Designing a minibinder against a SPASM domain protein

The surface our binder covers is a strand of the target, together with the loops and helices beside it. The target is a 4Fe4S-binding SPASM domain-containing protein from Pseudomonadota, possibly just one domain of it, and the binder has 74 residues. Every structure and every verdict on binding here is computed rather than measured.

Target sequence: MTETVKDCHYPWTWMMVTADGAVKPCCFASGFLGNLHEASAEEIWNGAVAVELRRFIKEDRIHPVCAKAPCKYVQGMQAAMEELPTGIPVADTPEQFDEAWYLNAYPDVAKAVQSAAFASGWQHYCLHGRSETRRPRP

Starting binder: DAEELAKLVIEFLAKLEPEDVEYIFFEFVGPGFPEGITKESLEKLKEKGDVTVQPGENFTTIFFHLKGKKKLLQ

Predicted starting complex, target first:
Amino acid sequence: MTETVKDCHYPWTWMMVTADGAVKPCCFASGFLGNLHEASAEEIWNGAVAVELRRFIKEDRIHPVCAKAPCKYVQGMQAAMEELPTGIPVADTPEQFDEAWYLNAYPDVAKAVQSAAFASGWQHYCLHGRSETRRPRP
Amino acid sequence: DAEELAKLVIEFLAKLEPEDVEYIFFEFVGPGFPEGITKESLEKLKEKGDVTVQPGENFTTIFFHLKGKKKLLQ
């Protein structure tokens, strides 16, 4: 089983202080819990952001402070969501689909679109490519 | 400055009790050793548990394990 956000202990055992006094829950977090120039360490440790982060973790939810963190727990959330059946991203809307890339990546589809068998790579993707586990973008 | 920030952190660590936290890491990002981390400033922490300071090129880490000898579930 892949570790996910609920397995992180950092908000209960760690504080990181940057040179400007900003406090993070770990070295990977993108957001801050507070700043030592504005509040005491005790106030930050027990502050609203820290308490909310701990609650999100207990609920196995990614808090905004960790939203883009390259840590194993956030990566585990992404892997768990994609782990089965393929790990290949799925496009549900045209905005999630890269037409030019798709046709370049799949010459058989490009040929079929050129011969008017499909109106577009997107049409092929919706009718066949998704179920064939083709990638909708790079 | 780093000296003042380290003093504030150590004051907080000195207030912790075993029912609040068993152990805590505190990490200062940046080059150089925070001058507020002194033998004298750490003495109260050592009365309450084990303290280790790990200096590094880009980090300095304080590890404080309250009551030192207890091991809880891993």

In the starting model, the binder's first strand pairs with the target through backbone hydrogen bonds to target Thr13, Met15 and Val17. From the binder's first helix, Leu5 rests against target Gly21 and Leu36, Phe12 meets target Ala41, Glu42 and Trp45, and Lys15 forms a salt bridge with that same Glu42. Each step makes replacements in the parent sequence, meaning the best binder so far.

How would you rate p.Phe26Ser: better binder, worse binder, or equivalent?

Result: A worse binder, by prediction. Phe26, in the pairing strand, lies against target Met15 and Val17, whereas the serine variant cannot be placed reliably. A small polar side chain probably leaves this hydrophobic patch poorly covered.

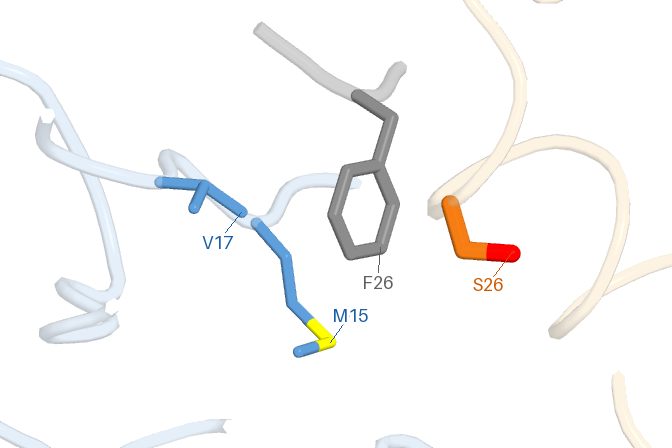
p.Phe26Ser laid onto the parent pose, with the old side chain gray, the new one orange, and target Met15 and Val17 blue. Throughout, dashed lines are the polar contacts of just the one model drawn; only those that persist from model to model count as bonds in the text.

What does p.Asp1Leu do to binding strength?

Result: Predicted strength is essentially unaffected. The binder's first residue only grazes target His37, whether acidic or hydrophobic. A tie leaves the parent sequence as it is.

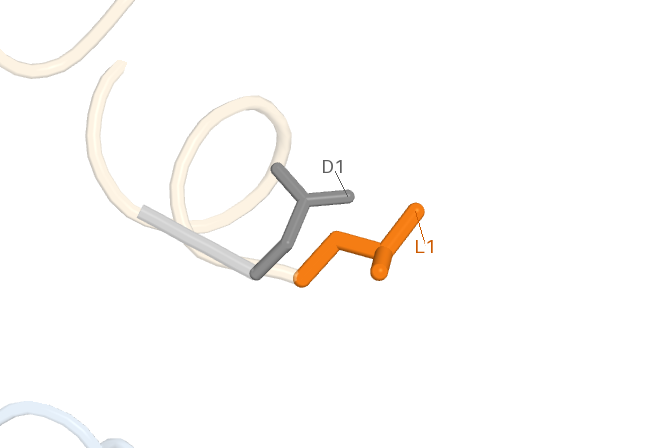
p.Asp1Leu, with no target residue close enough to draw.

Does p.Asp1Glu favour binding or disfavour it?

Result: Neither, the prediction suggests. Glutamate keeps the charge but loses the faint touch on target His37, while binder Val29 gains packing against target Val17. Neither shift appears to count for much.

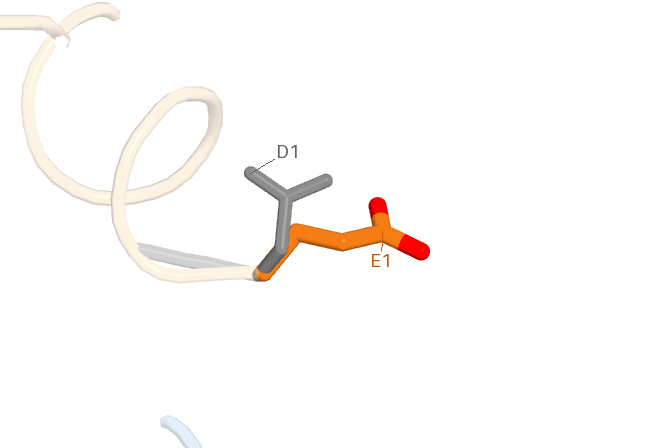
p.Asp1Glu, with no target residue in range.

Would you keep the p.Phe26Tyr variant or drop it?

Result: Drop it; predicted binding suffers. Tyrosine adds only a hydroxyl to the ring that meets target Met15 and Val17, yet no dependable pose emerges. The patch may dislike the added polarity, the added length, or both.

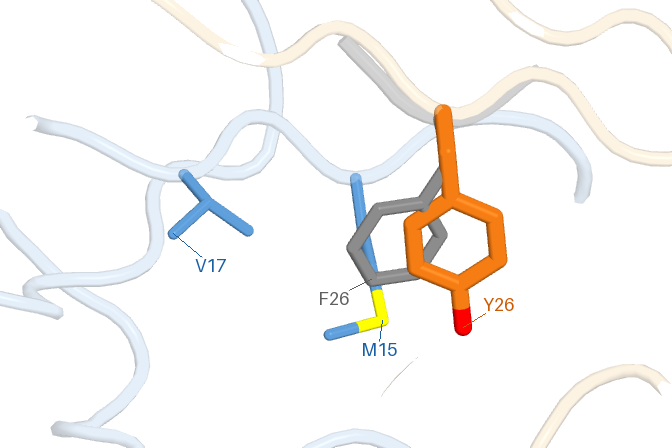
p.Phe26Tyr laid onto the parent pose, beside target Met15 and Val17.

Is the p.Glu27Arg variant worse at binding than the parent sequence?

Result: No, they are predicted to be comparable. Like glutamate, arginine lies against target Trp14 and Met16 and makes backbone hydrogen bonds with target Met15 and Val17. This strand position seems to care more about its backbone and a long side chain than about charge.

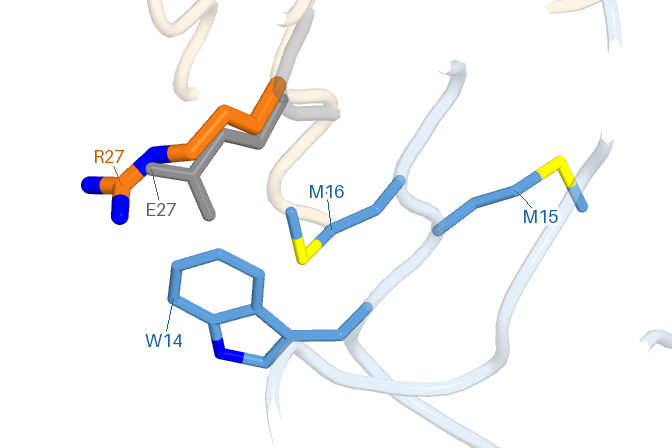
p.Glu27Arg beside target Trp14, Met15 and Met16.

Take p.Phe12Val, p.Glu27Asp and p.Val29Leu together: better binder, worse binder, or equivalent?

Result: A worse binder in the model, with no trustworthy placement. Valine shrinks the helix side chain that reaches target Ala41, Glu42 and Trp45, aspartate shortens the one along target Trp14 and Met16, and leucine enlarges another beside Met16. Any of these could be responsible.

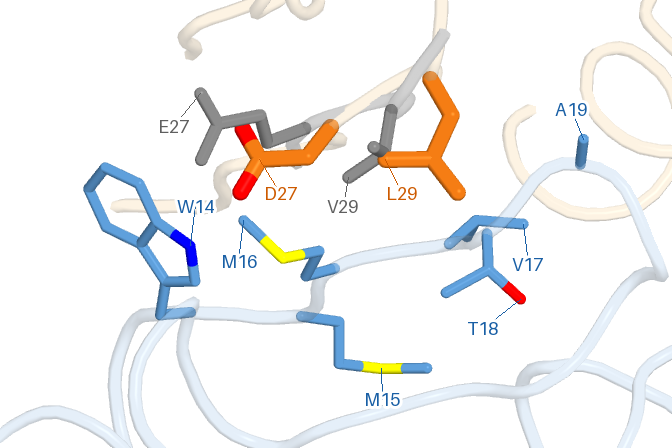
p.Glu27Asp and p.Val29Leu laid onto the parent pose, along target Trp14 to Ala19.

What is the impact of p.Lys71His on binding strength?

Result: Predicted strength increases. Neither lysine nor histidine at this loop position keeps in touch with the target, so the contacts do not explain the gain. His71 joins the parent sequence.

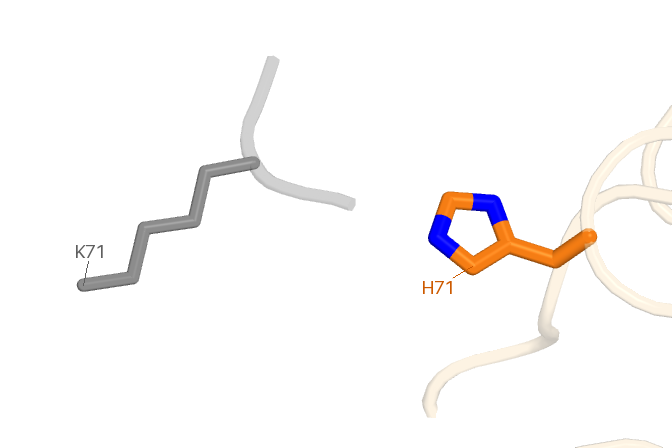
p.Lys71His, with the old binder laid onto the new pose and no target residue in range.

Do p.Leu5Val, p.Ile24Trp and p.Glu27Tyr together favour binding or disfavour it?

Result: They are predicted to disfavour it. In the parent, Leu5 meets target Ala19, Gly21 and Leu36, strand residue Ile24 meets target Thr13 and Trp45, and Glu27 lies along target Trp14. The variant's position is uncertain. A shorter helix side chain could lose packing, or the new rings could crowd the strand, but we cannot separate these effects.

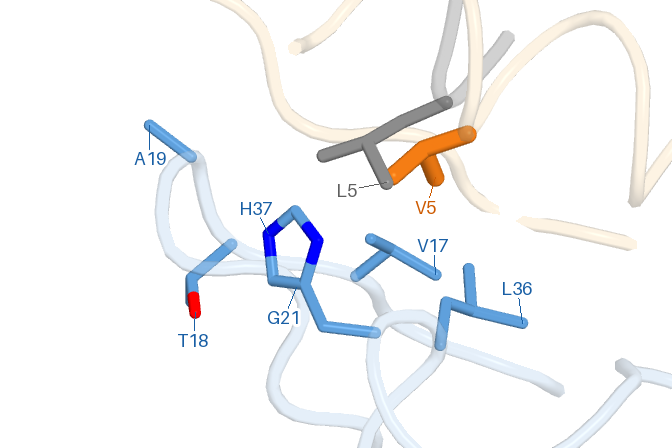
p.Leu5Val laid onto the parent pose, near target Ala19, Gly21 and Leu36.

Would you keep or drop a variant with p.Val9Phe, p.Tyr23Met and p.Glu27Ile?

Result: Drop it; predicted binding suffers greatly, and no reliable pose remains. Helix residue Val9 only brushes target Val17 and Leu36, though there may be no room there for a ring. Methionine removes the ring resting on target Thr13, and isoleucine puts a branched side chain beside target Trp14. The loss cannot be assigned to any one replacement.

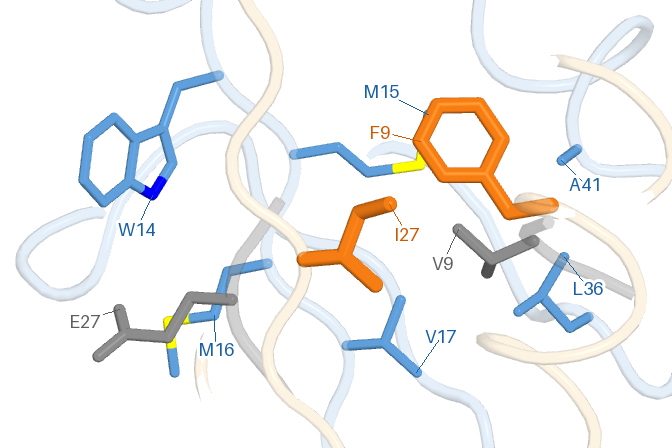
p.Glu27Ile and p.Val9Phe laid onto the parent pose, near target Trp14, Val17 and Leu36.

Does the p.Glu27Pro variant bind less well than the parent sequence?

Result: Yes, it is predicted to be far worse. Glu27 bonds through its backbone to target Met15 and Val17, while the proline variant finds no convincing placement. Proline lacks an amide hydrogen and fits strand geometry poorly, so it probably breaks the pairing that arginine preserves.

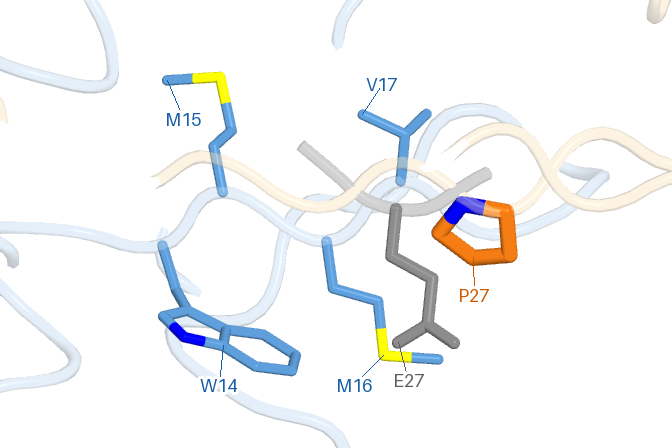
p.Glu27Pro beside target Trp14, Met15, Met16 and Val17.

How would you judge p.Leu5His: better binder, worse binder, or equivalent?

Result: A worse binder, as computed. Histidine keeps the contact with target Leu36 but trades target Ala19 and Gly21 for Val17, and binder Phe26 loses its own packing on Val17. A flat, polar ring seems to suit this largely nonpolar corner less well than leucine.

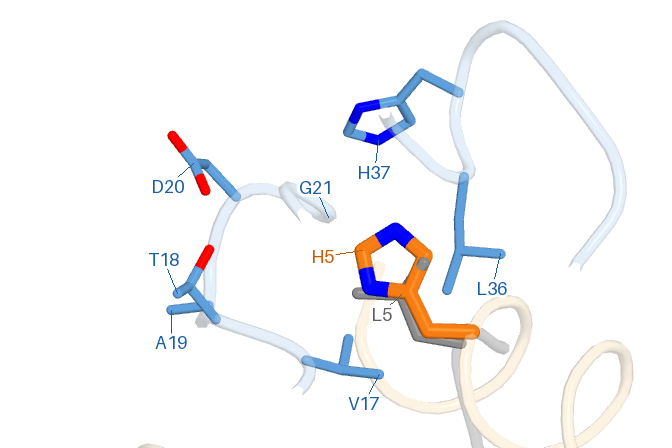
p.Leu5His among target Val17, Ala19, Gly21 and Leu36.

What happens to binding strength with p.Phe26Ile?

Result: Predicted strength increases greatly. Phenylalanine touches target Met15 and Val17, and isoleucine only Met15, so added contact is not the explanation. Isoleucine is nonpolar, unlike serine, and compact, unlike tyrosine, and its branching near the backbone favours strands. It may therefore let the paired strands settle together better. Ile26 enters the parent sequence.

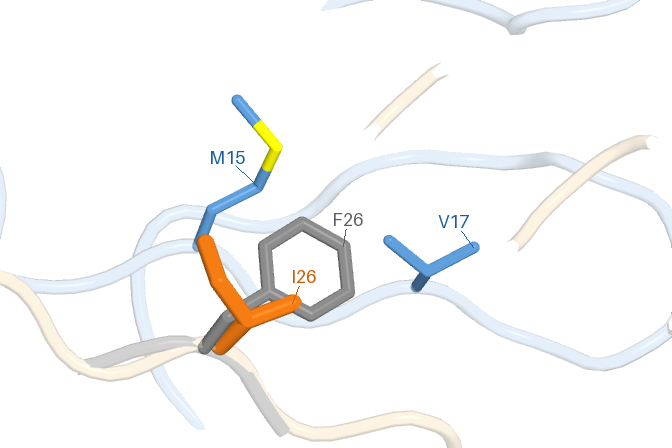
p.Phe26Ile beside target Met15 and Val17.

Does combining p.Ala2Leu, p.Val29Ala and p.Phe59Met favour binding or disfavour it?

Result: It favours binding in the model. Leu2, in the first helix, gains a light touch on target Ala19. Ala29 gives up packing against target Met16 but keeps the backbone bond to target Val17, and position 59, in the third strand, has no lasting target contact before or after. Binder Glu27 also gains a hydrogen bond to target Trp14. No replacement can take the credit alone, and all three are carried forward.

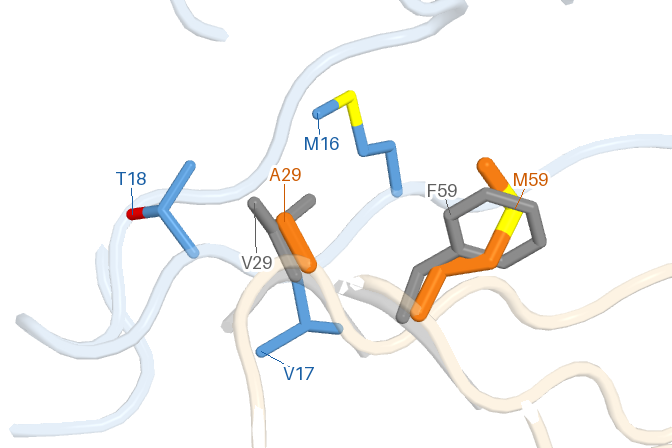
p.Val29Ala and p.Phe59Met, with target Met16, Val17 and Thr18.

Should we keep the p.Lys69Ile variant or drop it?

Result: Either way; predicted binding hardly shifts. This loop position makes no stable contact with the target, whether charged or hydrophobic, and the parent sequence retains lysine.

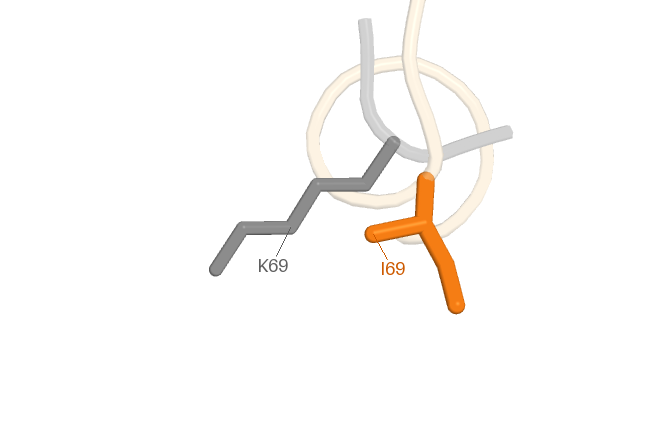
p.Lys69Ile, with no target residue near enough to show.

Is a variant with p.Leu8Asn, p.Phe25Ile and p.Asn58His worse at binding than the parent sequence?

Result: Yes, it is predicted to be worse. In the first helix, Leu8 skims target Leu36 and Ala41, whereas Asn8 hydrogen-bonds to the Ala41 backbone. Ile25 keeps the strand's bonds to target Thr13 and Met15 and its packing on Trp14. Loop position 58, previously free of the target, now meets target Glu99, Leu103 and Ser120. New contacts thus guarantee nothing. Polarity at position 8 or the lost ring at 25 might be costly, but neither is tested alone.

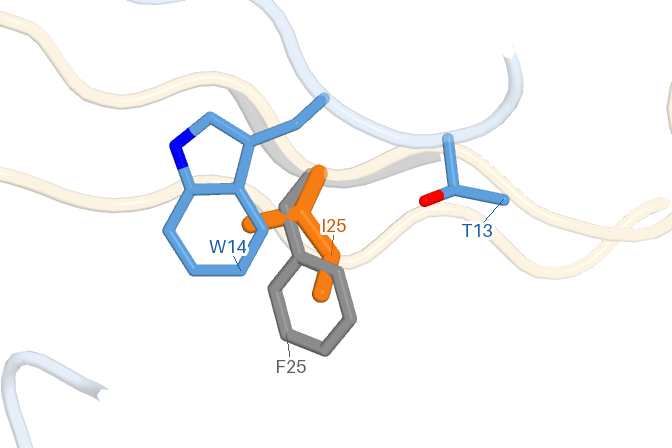
p.Phe25Ile beside target Thr13 and Trp14, with the old binder laid onto the new pose.

Consider p.Glu17Arg, p.Leu42Val and p.Asn58His: better binder, worse binder, or equivalent?

Result: About equivalent, by prediction, so none is adopted. Binder positions 17 and 58, in loops, and 42, in the second helix, hold no steady contact in either version, although binder Val9 loses its packing on target Met15. The His58 contacts of the previous step do not recur, which suggests that they are not dependable.

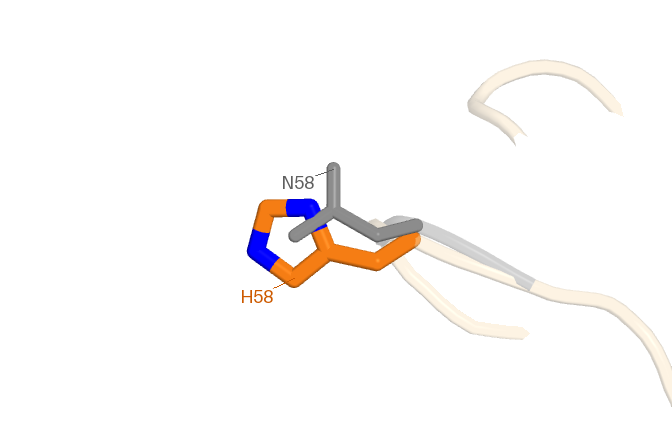
p.Asn58His, with the old binder laid onto the new pose and no target residue in range.

The best design overall carries p.Ala2Leu, p.Phe26Ile, p.Val29Ala, p.Phe59Met and p.Lys71His. It is predicted to bind far better than the starting binder, and its interface is modelled with confidence.

Final binder: DLEELAKLVIEFLAKLEPEDVEYIFIEFAGPGFPEGITKESLEKLKEKGDVTVQPGENMTTIFFHLKGKKHLLQ

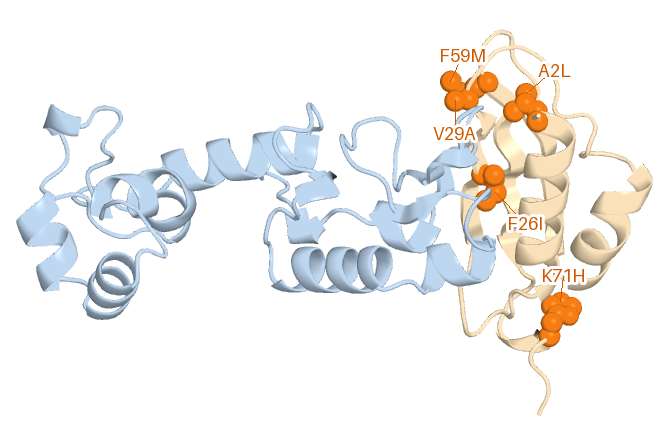
The whole final complex, with the target pale blue, the binder pale orange, and side chains that differ from the start as orange spheres.

So what does this target want? The predictions favour a binder strand whose positions 25, 27 and 29 pair with the backbone of target Thr13, Met15 and Val17. At binder position 26, facing target Met15, they prefer compact, hydrophobic isoleucine to phenylalanine, and disfavour serine and tyrosine. Position 27 accepts a long side chain of either charge along target Trp14, but not proline, and position 29 can be as small as alanine. Binder Tyr23, Ile24, Phe25 and Phe28 supply further packing, though none is varied alone.

Beside the strand, the favoured design presents a hydrophobic helix face, with Leu5 against target Val17, Ala19, Gly21 and Leu36, Val9 on target Met15, and Phe12 reaching target Trp45, while Lys15 pairs with target Glu42. The predictions argue against histidine at position 5, and for caution in changing several of these helix and strand contacts at once.